# Substitutions in an antibody Fv modelled against an SCP2 domain-containing protein

The target, an SCP2 domain-containing protein from an Acidimicrobiales bacterium: MADTEALDWITPLAARGPVPGLARPLRLSYVVPKTADGDLSFSATFEPADGDGGGDGDEADEVELTAVPKVADLLASGASTPNVAWMSGKLKVASGPTGPLLAVLALADSVAAAG

The starting antibody Fv: VH: EVQLQQSGTVLARPGASVKMSCEASGYTFTYAIMHWVKQRPGQGLEWIGAIFFGNGKTSYIQKFKGKAKLTAVTSTTSVYMELSSLTNEDSAVYYCTLEAEETDDEYWGQGTLVTVSA VL: EIVLTQSPVTLSVTPGDSVSLSCRASRDIYEELHWFQQTSHESPRLLIKYVSRSMSGIPSRFSGSGSGTDFTLSINSVETEDFGMYFCQQDWTLSYTFGGGTKLEIK

In silico complex, binder last:
Amino acid sequence: MADTEALDWITPLAARGPVPGLARPLRLSYVVPKTADGDLSFSATFEPADGDGGGDGDEADEVELTAVPKVADLLASGASTPNVAWMSGKLKVASGPTGPLLAVLALADSVAAAG
Amino acid sequence: EVQLQQSGTVLARPGASVKMSCEASGYTFTYAIMHWVKQRPGQGLEWIGAIFFGNGKTSYIQKFKGKAKLTAVTSTTSVYMELSSLTNEDSAVYYCTLEAEETDDEYWGQGTLVTVSA
Amino acid sequence: EIVLTQSPVTLSVTPGDSVSLSCRASRDIYEELHWFQQTSHESPRLLIKYVSRSMSGIPSRFSGSGSGTDFTLSINSVETEDFGMYFCQQDWTLSYTFGGGTKLEIK
Repeated sequence: MADTEALDWITPLAARGPVPGLARPLRLSYVVPKTADGDLSFSATFEPADGDGGGDGDEADEVELTAVPKVADLLASGASTPNVAWMSGKLKVASGPTGPLLAVLALADSVAAAG
Repeated sequence: EVQLQQSGTVLARPGASVKMSCEASGYTFTYAIMHWVKQRPGQGLEWIGAIFFGNGKTSYIQKFKGKAKLTAVTSTTSVYMELSSLTNEDSAVYYCTLEAEETDDEYWGQGTLVTVSA
Repeated sequence: EIVLTQSPVTLSVTPGDSVSLSCRASRDIYEELHWFQQTSHESPRLLIKYVSRSMSGIPSRFSGSGSGTDFTLSINSVETEDFGMYFCQQDWTLSYTFGGGTKLEIK
């Protein structure tokens, strides 16, 4: 299992700045259950690139993703991407709308291809 | 059709090293992992480690750290495994297996027999 | 390390019999449990992935069930080509492990 911080792919992704194609802010949570360190959780907020949806905090969509430790390691190592894992059923949406998620996963794919 | 072709039988003395190969052909997946598995007679199957085609990173089970070394040739789909400081406990058939991340498909090589004897 | 314990070690049957092979994990691995067949001098073949998902080309007489720590491979009406070794394997983490195997042999 990779180090805890190495498993967090969402915080660095959110730090890249506003997301093209995102209509409203998205609070994304990512949970890796039952690791040697217990359940691990990471979260970040993604902001729209245009037409800033910076209304009150009640306007953000919230999505939770989960992956088993193997899949978390594959994502951390670059052996998979979030979009590939989601399309194959290995990165699961535990709650929340999938529409806003697609813009974030597209960004994640572009970063993986560069790296 | 994906095929994995492994190098031939190795006869070795204790203390030597051996390097074996696994070549994938017909492979079209963007993301793949090459795994290596040891099988001694009567001992079942034992996972050794893996190499990620996308970035060349490796992972090993603790038992094989320092014993096995996986490398890939950057311009091909060939992977090599080197086993060092051979003992009779290293006598086994070694399989390579390809896991395609985009699908749940898994492909196996025919195995390489390694025999270590004084 | 996640230990997989298979039972029985050997299963002697007549073609046409239906059988069940057991695999128990030392910890909860959800549905990250897979079944392999190894016959004669051939490489292992993946039969079933994620407990119950049959791979393409696998006869329908093979099925899997279970979750968590207890898993079963069922063979309905064993055929002569089915005799050999069966292994369960877990990939909960990138430290894969296999069970010790069950030998299916002709009575």

The site comprises target helix residues P69, K70, D73, L74, S77, V84 and S88, together with loop residues P33, K34, V68, G78 to T81, and K90. It offers nonpolar patches interspersed with positively charged lysines. Binder residues are marked VH or VL, and numbering is sequential along each chain. All structures and outcomes are computed predictions, with no binding measured.

## 1. VH E101R

Introduced into the starting design, VH E101R produces a predicted loss in binding. The CDR-H3 glutamate rests against target S80. Arginine keeps that contact and adds packing and a hydrogen bond to the backbone of target A79, but VL L94 loses contact with target K70. A positive charge may be poorly suited to a site bearing several lysines.

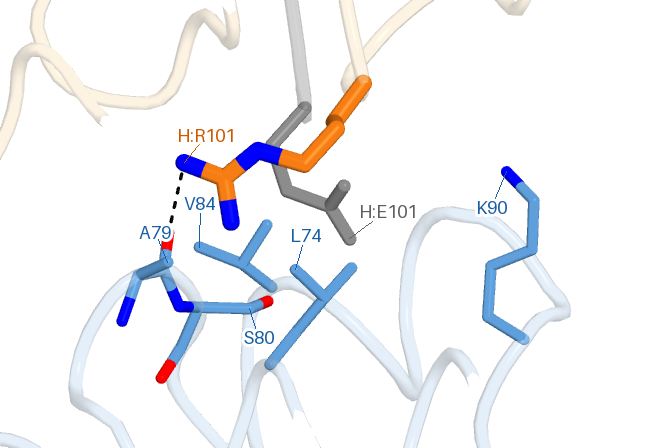
VH E101R, with the old side chain in gray, the new one in orange, and target L74, A79, S80, V84 and K90 in blue. In every panel, a dashed line is a polar contact in that particular model; the text goes by what most predictions agree on, which may be fewer bonds.

## 2. VH E99F

VH E99F is expected to leave the binder holding the target far less tightly. This CDR-H3 glutamate forms a salt bridge with target K70, and the variant cannot be placed reliably on the target. Phenylalanine probably deprives the lysine of an important charge partner.

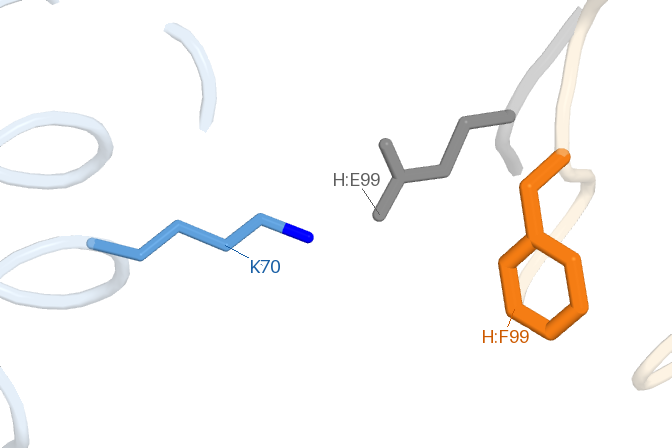
VH E99F near target K70, with the variant superimposed on the earlier design's pose.

## 3. VL W92T

Relative to the best design so far, VL W92T makes the modelled interaction weaker. The CDR-L3 tryptophan lies against target K34, V68 and P69. Threonine retains only the hydrogen bond between its backbone and that of target K70, suggesting that the broad ring supplies packing a small side chain cannot replace.

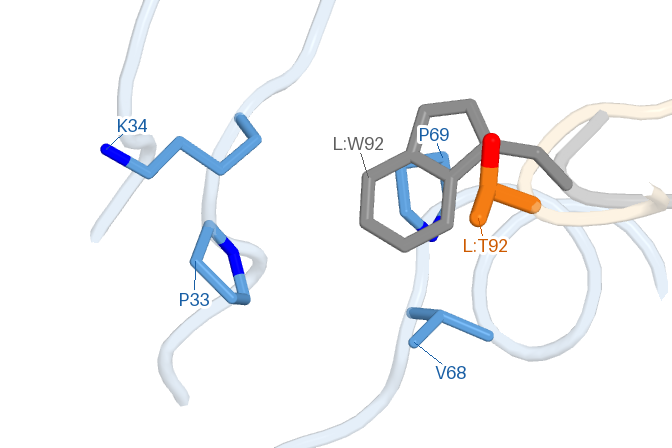
VL W92T with target P33, K34, V68 and P69.

## 4. VL L94I

The VL L94I change is predicted to be about neutral for binding and is not kept. Leucine in CDR-L3 contacts target K70 and D73, whereas isoleucine only grazes K70. Close packing here apparently contributes little.

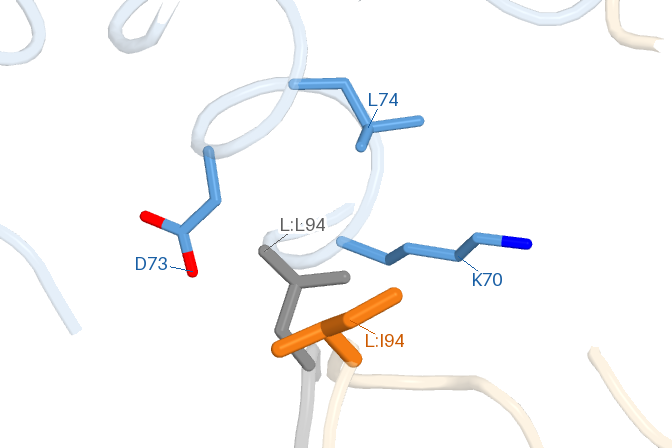
VL L94I with target K70, D73 and L74.

## 5. VH T103I

VH T103I, when compared with the best design so far, produces much looser predicted binding. Neither side chain has a consistent target contact, but neighbouring VH D104 loses its salt bridge to target K90. The polar threonine may support a CDR-H3 shape that positions the aspartate.

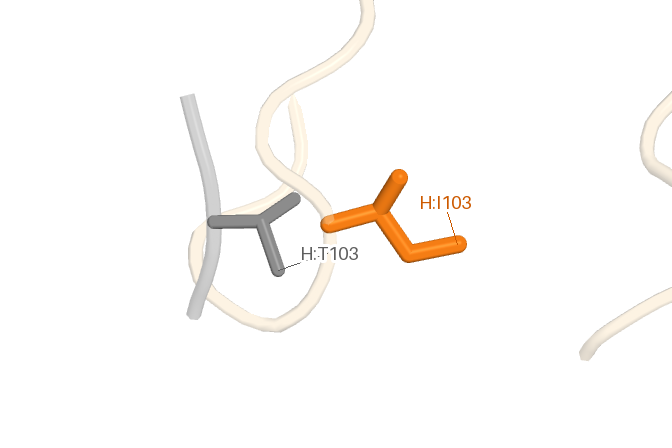
VH T103I, with the old binder superimposed on the new pose and no target residue close enough to draw.

## 6. VL V51A

Introduced into the best design so far, VL V51A produces a predicted gain in binding and is carried forward. Neither valine nor alanine at this CDR-L2 position steadily touches the target, so direct contacts do not explain the gain. In models of the updated design, VH E101 lies against target K90.

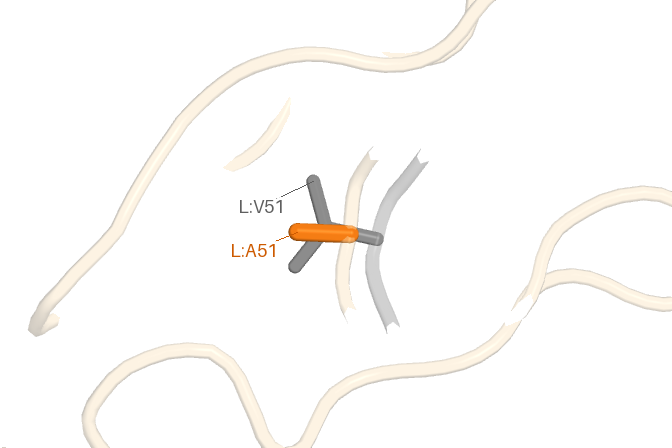
VL V51A, with no target residue close enough to draw.

## 7. VL D91A

VL D91A is expected to leave the binder gripping the target much less tightly. The CDR-L3 aspartate presses against target K70 and forms a salt bridge with it, while the alanine variant yields no dependable binding arrangement. Together with VH E99F, this suggests that the lysine needs an acidic partner from each chain.

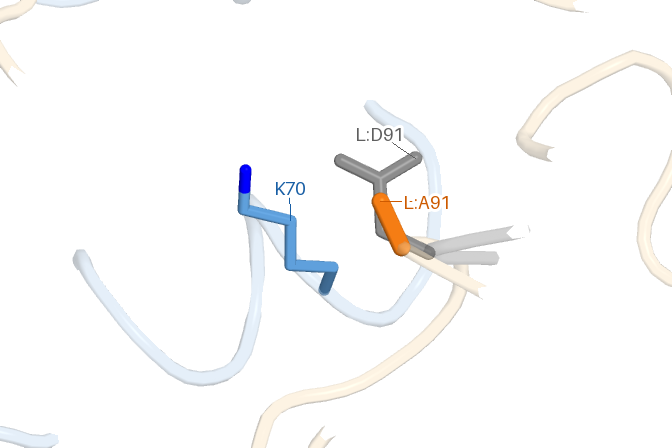
VL D91A with target K70.

## 8. VH E106D

Relative to the best design so far, VH E106D makes the computed interaction weaker. Neither acid engages the target consistently. However, VH E101 loses a backbone hydrogen bond to target K90, while VH E99 gains a salt bridge to that lysine. The shorter side chain may rearrange CDR-H3 despite preserving the charge.

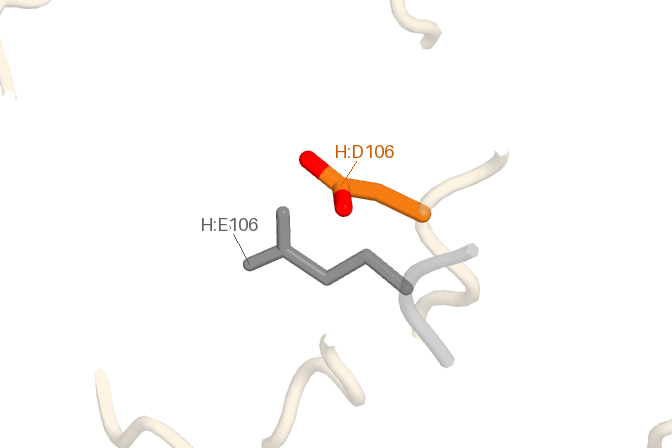
VH E106D, with no target residue near enough to show.

## 9. VL Y96R

The VL Y96R change hurts predicted binding. The CDR-L3 tyrosine lies along target K70 and hydrogen bonds to it, whereas arginine brings a positive charge close to the lysine, probably repelling it. VH E101 also loses its salt bridge to target K90. New contacts from VH K57 to target S77 and from VH E101 to target V84 apparently do not compensate.

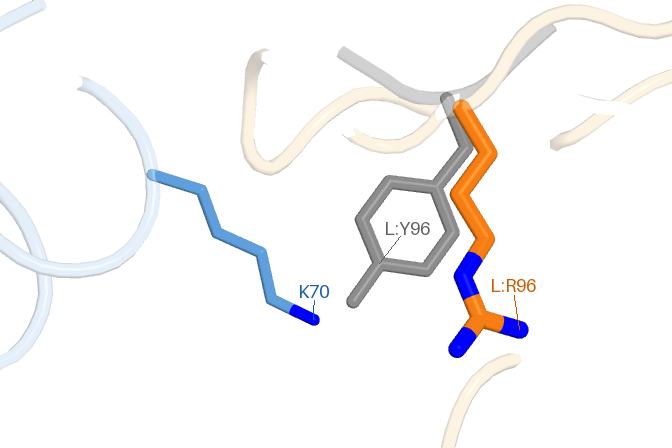
VL Y96R with target K70.

## 10. VH Y31H

VH Y31H, when compared with the best design so far, produces roughly equivalent predicted binding and is not retained. The CDR-H1 tyrosine covers target S80, T81 and V84. Histidine keeps the V84 contact and hydrogen bonds to the backbone of target A79. Meanwhile, VH E101 trades its salt bridge to target K90 for a hydrogen bond to target S80. These gains and losses may cancel.

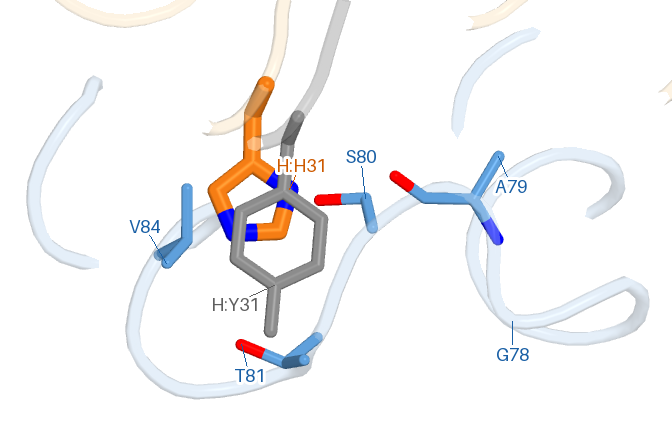
VH Y31H with target G78, A79, S80, T81 and V84.

## 11. VH D104E

Introduced into the best design so far, VH D104E produces a loss in modelled binding. Aspartate forms a salt bridge with target K90, but glutamate finds no lasting partner on the target. VH E101 also loses its backbone hydrogen bond to that lysine, though it gains a hydrogen bond to target S88. Side-chain length appears to matter here even when the charge is unchanged.

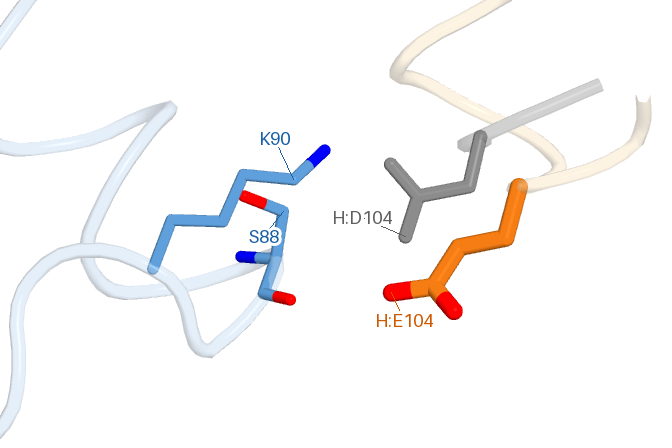
VH D104E with target S88 and K90.

## 12. VL Y30G

VL Y30G is expected to leave the binder holding the target about as tightly, and it is not kept. The CDR-L1 tyrosine rests on target P33, K34 and V68, and glycine gives up all of this packing. The contacts do not explain why the loss is tolerated.

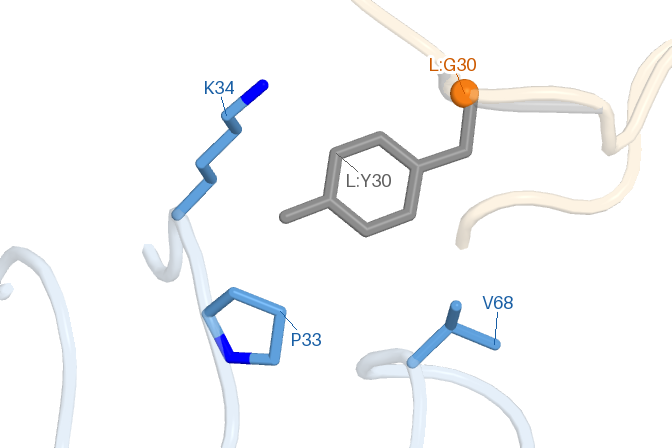
VL Y30G with target P33, K34 and V68.

## 13. VL W92Y

Relative to the best design so far, VL W92Y makes the predicted interaction weaker. Tyrosine preserves the packing against target V68 and P69 and the backbone hydrogen bond with target K70. Packing against target P33 gives way to a hydrogen bond to its backbone, and VH Y31 loses contact with target S80. As with threonine, the result suggests that tryptophan's larger nonpolar face suits this patch better.

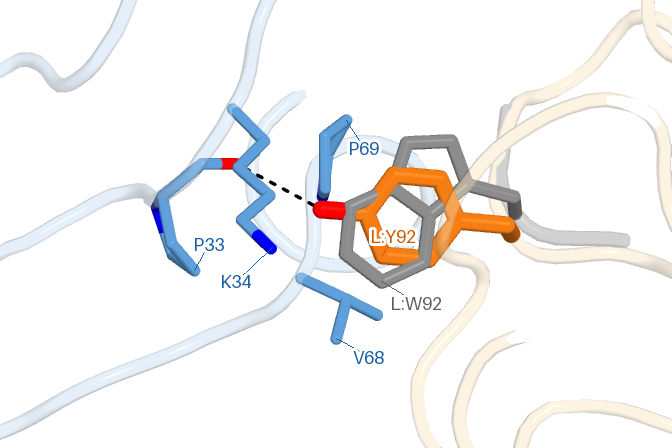
VL W92Y with target P33, K34, V68 and P69.

## 14. VL E32M

The VL E32M change is predicted to hurt binding. Both side chains at this CDR-L1 position touch target V68, but with methionine, VL Y96 loses its hydrogen bond and packing with target K70. Glutamate may help organize the binder residues around that lysine.

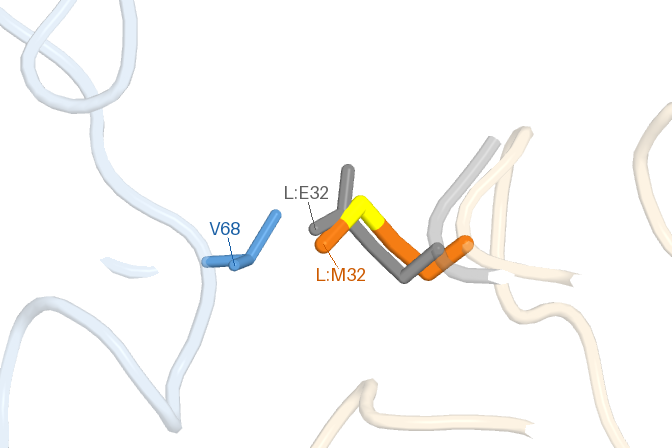
VL E32M with target V68.

## 15. VH E101L

VH E101L, when compared with the best design so far, produces tighter predicted binding and is carried forward. Glutamate meets target K90 through packing, a salt bridge and a backbone hydrogen bond. Leucine keeps only the backbone bond and settles against target L74. In addition, VH N55 gains a hydrogen bond to target S77, and VH E102 reaches target V84.

Nonpolar contact between the two leucines probably outweighs the lost salt bridge, particularly as VH D104 still pairs with target K90. Arginine at this position also removes the acid but does not make the L74 contact.

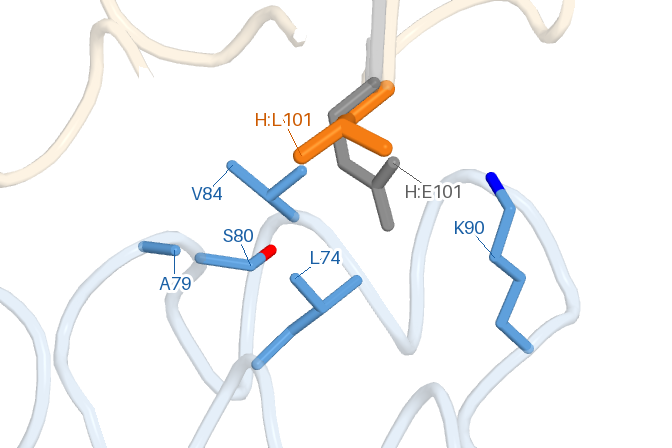
VH E101L with target L74, A79, S80, V84 and K90.

## 16. VH F29Y

Introduced into the best design so far, VH F29Y produces essentially no net change in predicted binding and is not kept. Neither ring at this CDR-H1 position makes persistent contact with the target, so the added hydroxyl probably has nothing to engage there.

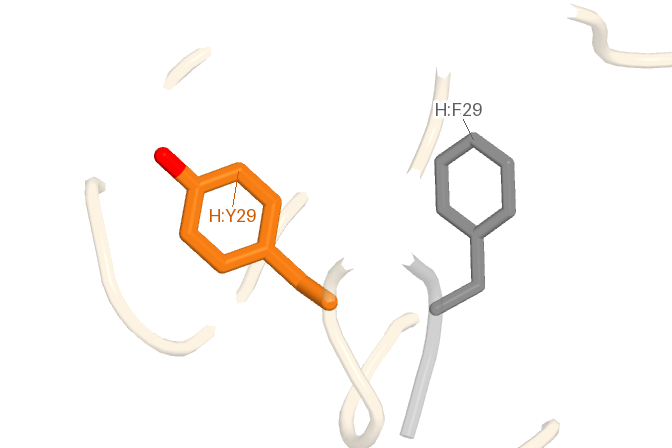
VH F29Y, with no target residue close enough to draw.

## The resulting design

The best design overall carries VL V51A and VH E101L, and it is predicted to bind far better than the starting Fv.

Its sequence: VH: EVQLQQSGTVLARPGASVKMSCEASGYTFTYAIMHWVKQRPGQGLEWIGAIFFGNGKTSYIQKFKGKAKLTAVTSTTSVYMELSSLTNEDSAVYYCTLEALETDDEYWGQGTLVTVSA VL: EIVLTQSPVTLSVTPGDSVSLSCRASRDIYEELHWFQQTSHESPRLLIKYASRSMSGIPSRFSGSGSGTDFTLSINSVETEDFGMYFCQQDWTLSYTFGGGTKLEIK

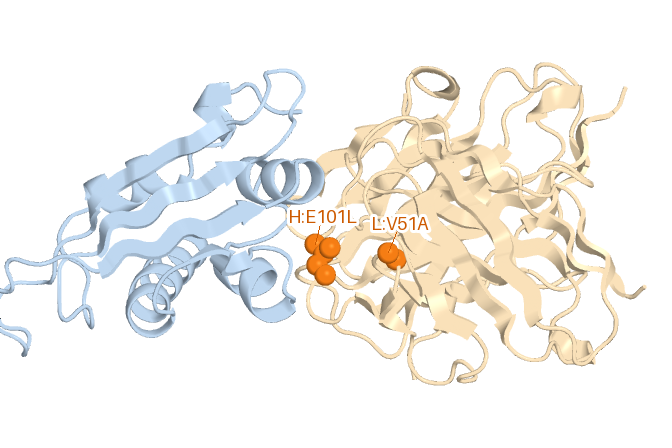
The whole final complex, with the target in pale blue, the binder in pale orange, and the side chains from VL V51A and VH E101L as orange spheres.

## What this target wants from a binder

The predictions favor a binder that surrounds target K70 with two acids, VH E99 and VL D91, and the hydrogen-bonding ring of VL Y96. Target K90 is best served by aspartate at VH 104, alongside a backbone hydrogen bond from VH 101.

The nonpolar patches favor tryptophan at VL 92, over target V68 and P69, and leucine at VH 101, which joins VH I33 and VH F52 on target L74. Alanine at VL 51, threonine at VH 103, and glutamate at VH 106 and VL 32 are each preferred to the alternative tried, probably through indirect effects. VL 30, VL 94, VH 29 and VH 31 each tolerate the one substitution tested.

The predictions argue against removing either acidic partner of target K70, placing arginine at VL 96 or VH 101, or shrinking VL W92. Even exchanges between aspartate and glutamate at VH 104 and VH 106 carry a predicted cost.